# Variants of a minibinder against a Halieaceae oxidoreductase

The target is a nitroreductase family deazaflavin-dependent oxidoreductase from Halieaceae.

Target sequence: MLNRQTLERDFFRRLNSVVEPAVMRGIGSPSFTPAALIVLESTGFKSGAIRRTPLLSLRLGPYTLISTARGDRSFWVKNLRKQPDVVFYRGGKARPARAFVLSAGKRYRRPKSFPDWLGALCDVLHHYTQRGWCFAILSPRETG

Starting binder sequence: DKKKVKKLQKEFLKKGKEFHKVRQKIVKGGSDKKKDIEKLVELFLQMVDLNDQLQDIDPNAFLNLDGDYDRIFGNMKQ

Predicted starting complex, target first:
């Protein structure tokens, strides 16, 4: 019955059921540290339903970097490509953001609003996308 | 294995401290030197891998990092 892919799917589902509620309350998600778990809230690319994904994040000034070694096979990457306006939870607080996705095989133009150091970071990260990684940079946005 | 979890937690926090130093150099100092950016990315990916290993062994282990972060990084404000 269970193969390797099914076992991996069951493991990640079980992990999310424990980690997600804790991180949304701020556990494992300090707001002032360089790294923390966040919960990314995105729009499912097929269903349109709200999806919540716990992810390790790195804080870079007002920006947040997230990543996955699963690359283009990741559902949150596909979700962000379709609807880049998202919310993430860090320190127990919802934070509206706009995602800039880095992935393999696509020529991209970084947002002009990115400072030069962030643009340079994106160029370096792009090299890792050739090795199967995907990244997203979450920029603060205002909600109207 | 508790010994492996503690070793991984210690290494993650060590990488976190070094990441913070490089991050400050880039964000506050405005550095766009290729060397600094490459080091930042290297440290980030090492931290992601360490976190993945921790979560594979004990999902509760990362919750304990929250307390350790407060003790170690509480005075490392921007």
């Amino acid at each position: 019955m269970l193969n390797r892919q099914t076992l991996e799917r069951d493991f990640f589902r079980r992990l999310n059921s424990v980690v997600e509620p804790a991180v949304m309350r701020g556990i494992g998600s300090p707001s002032f540290t360089p790294a923390a778990l966040i919960v990314l809230e995105s729009t499912g690319f097929k269903s349109g339903a709200i999806r919540r994904t716990p992810l390790l994040s790195l804080r870079l000034g007002p920006y947040t970097l997230i990543s996955t070694a699963r690359g283009d096979r990741s559902f949150w990457v596909k979700n962000l490509r379709k609807q880049p306006d998202v919310v993430f939870y860090r320190g127990g607080k919802a934070r509206p953001a706009r995602a800039f996705v880095l992935s393999a095989g696509k020529r991209y133009r970084r947002p002009k609003s990115f400072p030069d150091w962030l643009g340079a970071l994106c160029d370096v990260l792009h090299h890792y996308t050739q090795r199967g990684w995907c990244f997203a940079i979450l920029s603060p946005r205002e909600t109207g | 294995d508790k010994k492996k979890v503690k070793k991984l937690q210690k290494e993650f926090l060590k990488k976190g401290k070094e990441f913070h130093k490089v991050r400050q150099k880039i964000v506050k100092g405005g550095s766009d030197k290729k060397k600094d950016i490459e080091k930042l990315v290297e440290l980030f990916l090492q931290m992601v891998d360490l976190n993945d290993q921790l979560q594979d062994i004990d999902p509760n282990a990362f919750l304990n990092l929250d307390g350790d972060y407060d003790r170690i990084f509480g005075n490392m404000k921007q």

All structures and changes in binding described here are computed predictions, not laboratory measurements.

## 1. R23A, F44Y, M47W and Y69N

In the starting binder, the first incumbent, Arg23 lies against target Leu60 near Arg59, and Phe44 contacts target Leu58, Leu65, Ile66 and Ser67. Binder Met47 grazes target Ala35 and Leu56, while Tyr69 meets target Thr33. If these four edits are introduced, binding is predicted to weaken.

The variant cannot be placed reliably on the target and is dropped. Burying a hydroxyl at position 44 could be costly, but no single edit can be blamed.

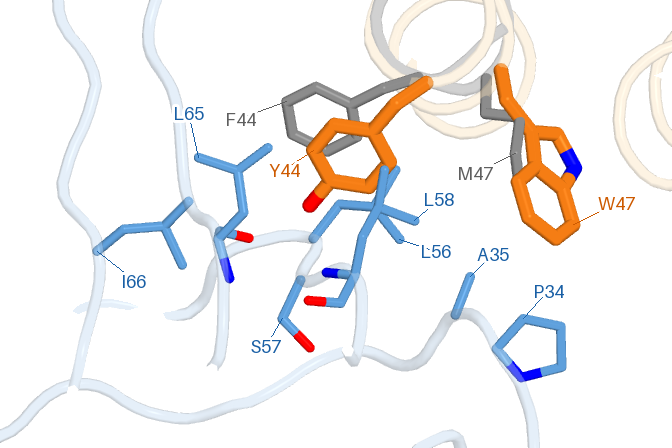
F44Y and M47W overlaid on the earlier pose near target Ala35, Leu56, Leu58 and Leu65, with old side chains gray, new ones orange and target residues blue. Throughout, dashed lines are the polar contacts of just the one model drawn; the description keeps to bonds found in a majority of the models.

## 2. F73L

Binder Phe73, in helix 3, rests on target Pro34. The predicted affinity of the F73L variant comes out behind that of the incumbent.

No dependable pose emerges, and Phe73 stays. Aromatic rings stack well on proline, an interaction that leucine probably cannot replace.

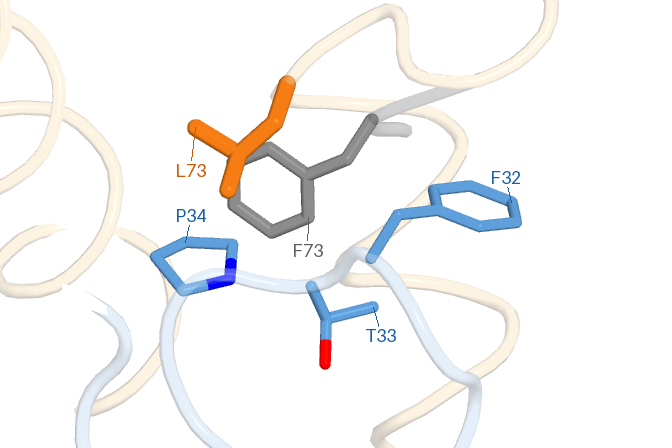
F73L beside target Phe32, Thr33 and Pro34.

## 3. Q78L

The binder's C-terminal Gln78 only brushes target Arg59 and Gly61. With Q78L, computed affinity holds.

Leu78 settles against target Arg59, whose backbone gains a hydrogen bond from binder Arg23. Contacts made by a flexible terminus may be worth little, and the edit is not kept.

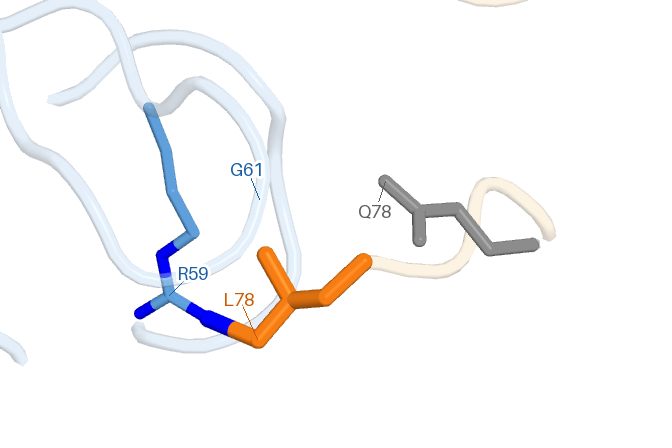
Q78L near target Arg59 and Gly61, with the old binder overlaid on the new pose.

## 4. L45D

Binder Leu45, in helix 2, sits against target Tyr128, Trp133 and Phe135. In this binder, L45D reduces predicted binding.

The variant has no reliable pose and is discarded. Aspartate would probably have to shed water to enter this aromatic cluster, with no positive partner to compensate.

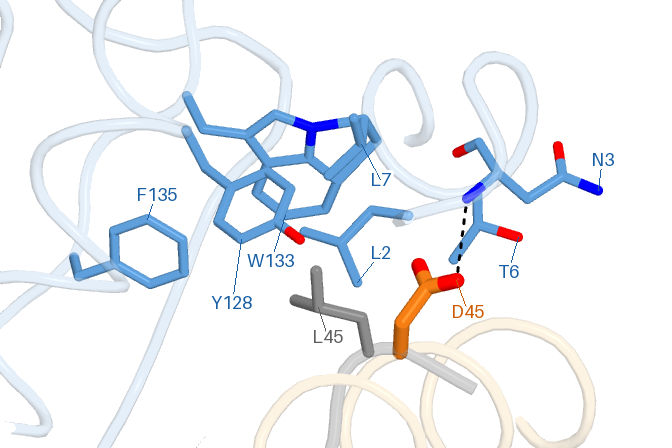
L45D with target Tyr128, Trp133, Phe135 and nearby N-terminal residues.

## 5. I26K

Binder Ile26, in helix 1, contacts target Trp117. Set against the incumbent, the I26K variant is indistinguishable in modelled binding.

Lys26 makes no persistent target contact, which suggests that the isoleucine contact is dispensable in this background. The incumbent stands.

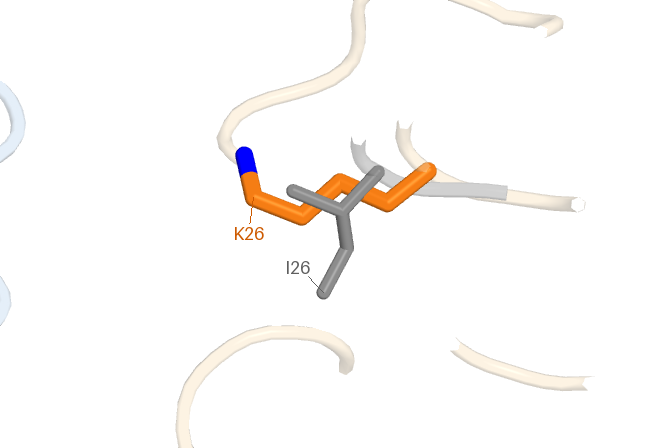
I26K with the old binder overlaid on the new pose and no target residue near enough to draw.

## 6. L40F

Binder Leu40, in helix 2, only just reaches target Leu60 and Leu121. If L40F is introduced, binding is expected to stay about the same.

The larger ring engages both leucines, and binder Tyr69 gains a hydrogen bond to the backbone of target Ala35. These added contacts do not explain the lack of change. Leu40 is retained.

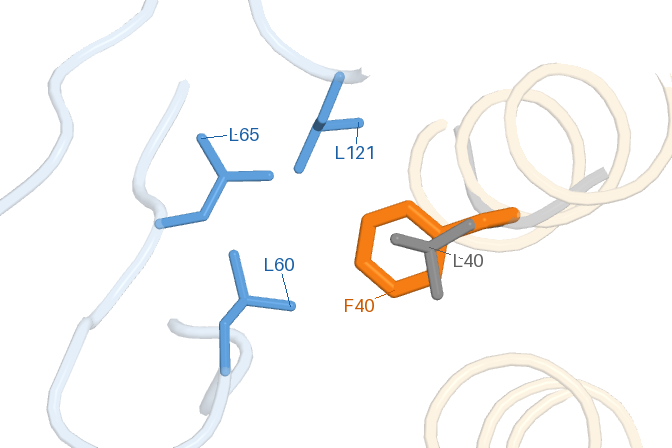
L40F among target Leu60, Leu65 and Leu121.

## 7. Q55F

Binder Gln55, late in helix 2, lies against target Leu15. The predicted affinity of the Q55F variant comes out far ahead, and it becomes the incumbent.

Phe55 keeps the contact with target Leu15 and adds target Phe11 and Leu37. An aromatic ring probably covers this hydrophobic patch better than a polar amide does. Elsewhere, binder Arg23 gains packing and a backbone hydrogen bond with target Arg59, binder Phe73 reaches target Phe32, and binder Val48 loses target Leu56.

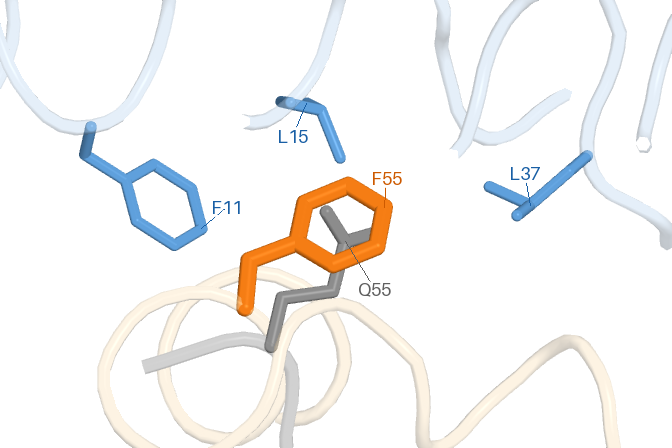
Q55F with target Phe11, Leu15 and Leu37.

## 8. I26M

Binder Ile26, the neighbor of target Trp117, is changed to methionine in the Phe55 background. As a result, computed affinity decreases.

Met26 finds no stable partner. Binder Arg23 and Phe44 lose their packing against target Arg59 and Phe135, respectively, and binder Asp32 no longer lies near target Asp116. Since lysine also gives up the tryptophan contact without penalty, that loss alone is an insufficient explanation; the wider shifts or the different background may matter. Ile26 stays.

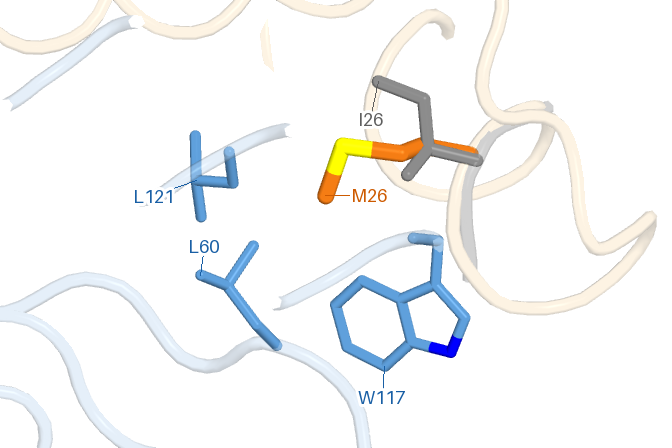
I26M near target Leu60, Trp117 and Leu121.

## 9. F62M

In the incumbent, Phe62 of helix 3 rests on target Leu37. In this binder, F62M boosts predicted binding, and the edit is carried forward.

Met62 preserves that contact, while binder Phe55 gains target Val19. The slimmer, more flexible methionine may leave room for the nearby ring to settle into their shared hydrophobic patch.

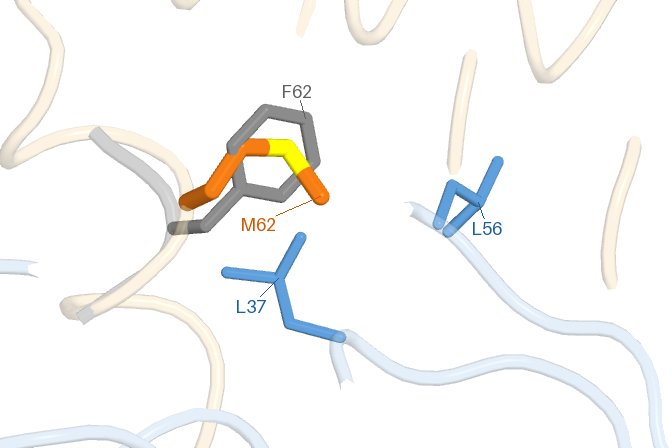
F62M beside target Leu37 and Leu56.

## 10. F19L, D32T, D56K and D70K

Binder Phe19, in helix 1, contacts target Pro34 and Leu58, and binder Asp32, in a loop, touches target Trp117 near the like-charged Asp116. Binder Asp56, in helix 2, has no lasting contact, and Asp70, in helix 3, grazes target Phe32. Set against the incumbent, this variant shows superior modelled binding, and all four edits are kept.

Thr32 lies against target Asp116, Trp117 and Ala120, Leu19 keeps both of its partners, and the lysines add no contacts. Binder Leu40 gains target Leu58, and binder Phe44 trades target Ile66 for Leu56 and Ser57. Binder His20 and Val41 lose target Pro34 and Val124, respectively. Relief of charge repulsion at position 32 is a plausible contributor, but the edits are not tested separately.

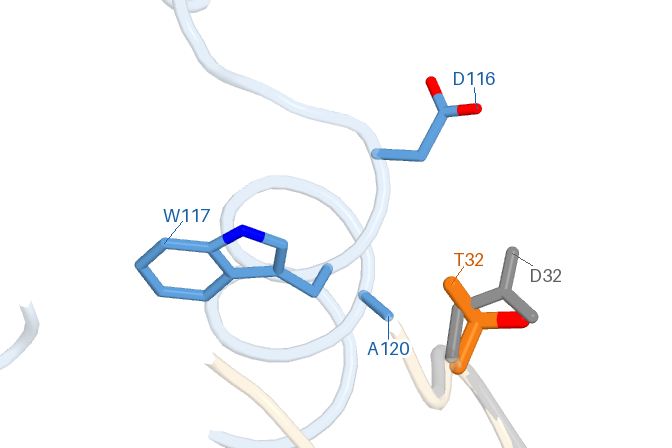
D32T with target Asp116, Trp117 and Ala120.

## 11. Q78D

Binder Gln78 now rests on target Phe32 and forms hydrogen bonds to that residue's backbone and to target Arg59. If Q78D is introduced, binding is predicted to remain much the same.

Asp78 forms a salt bridge with target Arg59 but gives up Phe32, possibly an even exchange. Binder His20 also replaces Leu19 against target Pro34. The edit is not adopted.

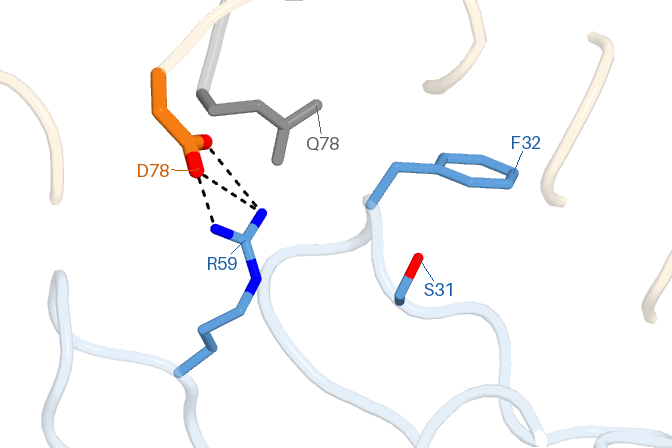
Q78D near target Ser31, Phe32 and Arg59.

## 12. R23K

Binder Arg23, in helix 1, contacts target Pro34, Arg59 and Leu60, and hydrogen bonds to the backbone of that arginine despite their like charges. The computed affinity of the R23K variant comes out even with the incumbent's.

Lys23 keeps the hydrogen bond and the contacts with target Pro34 and Leu60. It loses both packing and charge proximity with target Arg59, effects that may cancel. Arg23 remains.

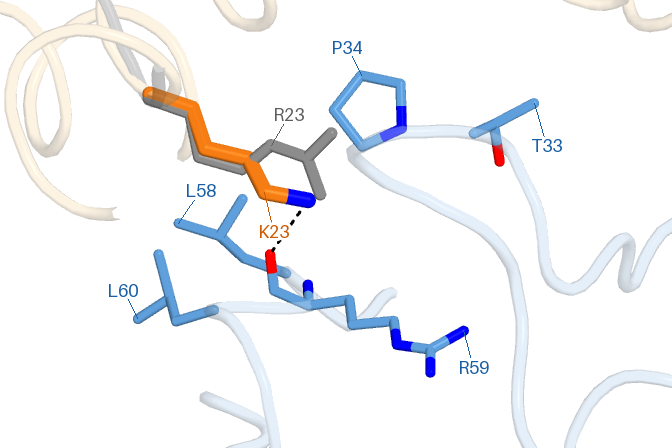
R23K with target Pro34, Arg59 and Leu60.

## 13. R23Q, I37A, G67K and Q78D

Binder Arg23 and Gln78 both engage target Arg59, as above. Binder Ile37, in helix 2, contacts target Ala120, Leu121 and Val124, while Gly67, in the binder's helix 3, has no regular partner. After these four edits, predicted affinity holds.

Gln23 retains target Pro34 and the backbone hydrogen bond, Ala37 loses only target Ala120, and Lys67 and Asp78 make no sustained contact. Binder Leu40 and Val41 gain target Leu121 and Val124, while binder Thr32 and Leu63 lose target Ala120 and Ile27. Neighbors in helix 2 may compensate for the smaller alanine. The incumbent is unchanged.

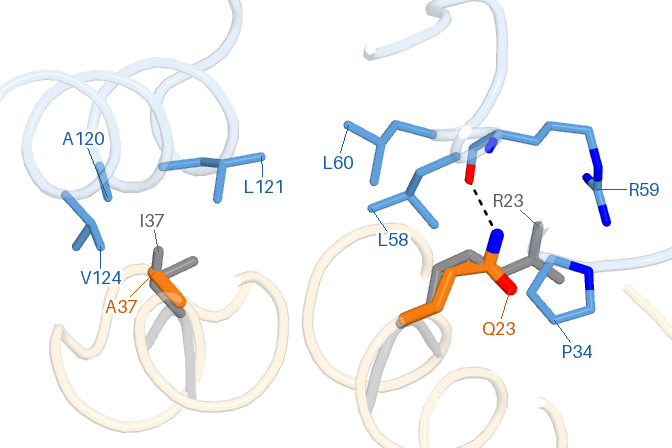
R23Q and I37A with target Pro34, Arg59, Ala120, Leu121 and Val124.

## 14. T32K

Binder Thr32 sits against target Asp116, Trp117 and Ala120. In this binder, T32K does not appreciably alter modelled binding.

Lys32 keeps the first two contacts and forms a salt bridge with target Asp116, but loses Ala120. An ion pair at the surface may barely repay the cost of desolvating and ordering the lysine. Thr32 stays.

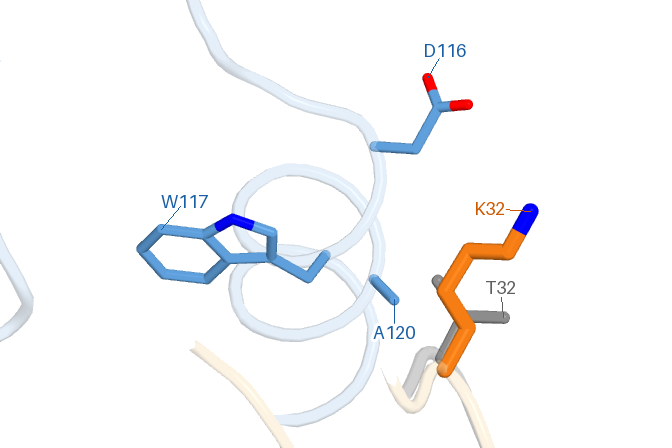
T32K beside target Asp116, Trp117 and Ala120.

## 15. F55A, N60F, Y69F and Q78D

Binder Phe55 contacts target Val19 and Leu37. In binder helix 3, Asn60 skims target Val18 and Tyr69 lies on target Pro30, Phe32 and Thr33, while the terminal Gln78 bridges target Phe32 and Arg59. Compared with the incumbent, this variant is indistinguishable in predicted binding.

Ala55 no longer engages the target, but Phe60 reaches target Leu15 and Val19, so one ring may substitute for the other. Phe69 keeps the tyrosine's partners, and Asp78 pairs with target Arg59. Binder Leu63 loses target Val19 and Ala22, and binder His20 gains target Pro34. None of the edits is kept.

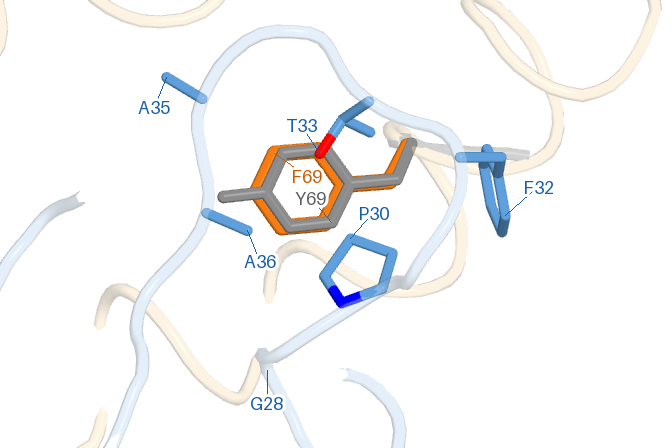
Y69F with target Pro30, Phe32 and Thr33.

## 16. F12Y

Binder Phe12, in helix 1, leans on target Leu56. If F12Y is introduced, binding is expected to stay about level.

Tyr12 makes the same contact, which suggests that the ring does the work and the hydroxyl is simply tolerated. Phe12 is retained.

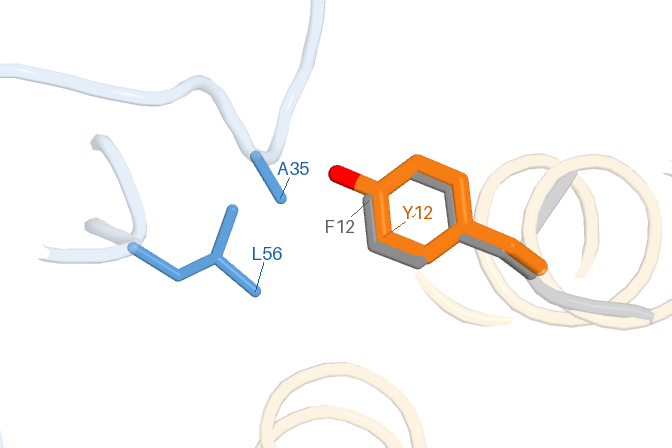
F12Y near target Ala35 and Leu56.

## 17. E38L

Binder Glu38, in helix 2, touches target Val124. The predicted affinity of the E38L variant comes out even with the incumbent's.

Leu38 meets the same valine, and binder Leu40 gains target Leu121. The methylene groups of glutamate may already supply enough nonpolar surface here. The edit is not adopted.

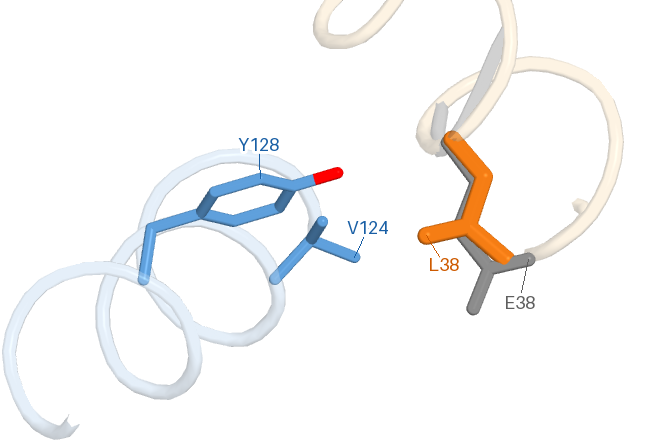
E38L beside target Val124 and Tyr128.

## The final design and what the target favors

The best design is variant 10, which carries F19L, D32T, Q55F, D56K, F62M and D70K. It is predicted to bind far better than the start, and its interface is modelled with confidence.

Final binder sequence: DKKKVKKLQKEFLKKGKELHKVRQKIVKGGSTKKKDIEKLVELFLQMVDLNDQLFKIDPNAMLNLDGDYKRIFGNMKQ

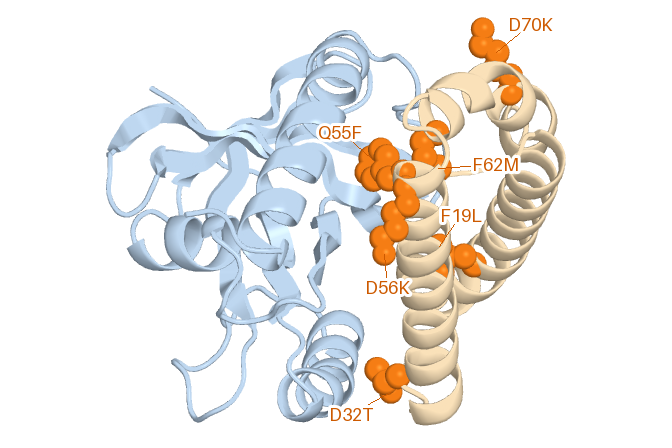
The final complex, with the target pale blue, the binder pale orange and side chains that differ from the start as orange spheres.

The predictions favor a largely hydrophobic interface centered on binder helix 2. Binder Phe44 lies across target Leu56, Leu58 and Leu65, and binder Leu45 meets target Tyr128, Trp133 and Phe135. The target patch around Leu15, Val19 and Leu37 favors an aromatic ring at binder position 55, or possibly 60, with methionine preferred to phenylalanine at 62. Rings at binder positions 69 and 73 cover the target loop from Pro30 to Pro34.

The periphery is more permissive. At binder position 23, arginine, lysine and glutamine can all hydrogen bond to the backbone of target Arg59, and at position 32 threonine and lysine serve about equally beside target Asp116. New salt bridges from binder positions 32 and 78 bring no predicted gain, nor do more hydrophobic side chains at 38 and 40.

The predictions argue against a carboxylate at binder position 45, leucine in place of the ring at 73 and methionine at 26. More tentatively, because the evidence comes from combined edits, they also disfavor an acidic residue facing target Asp116 and the set R23A, F44Y, M47W and Y69N.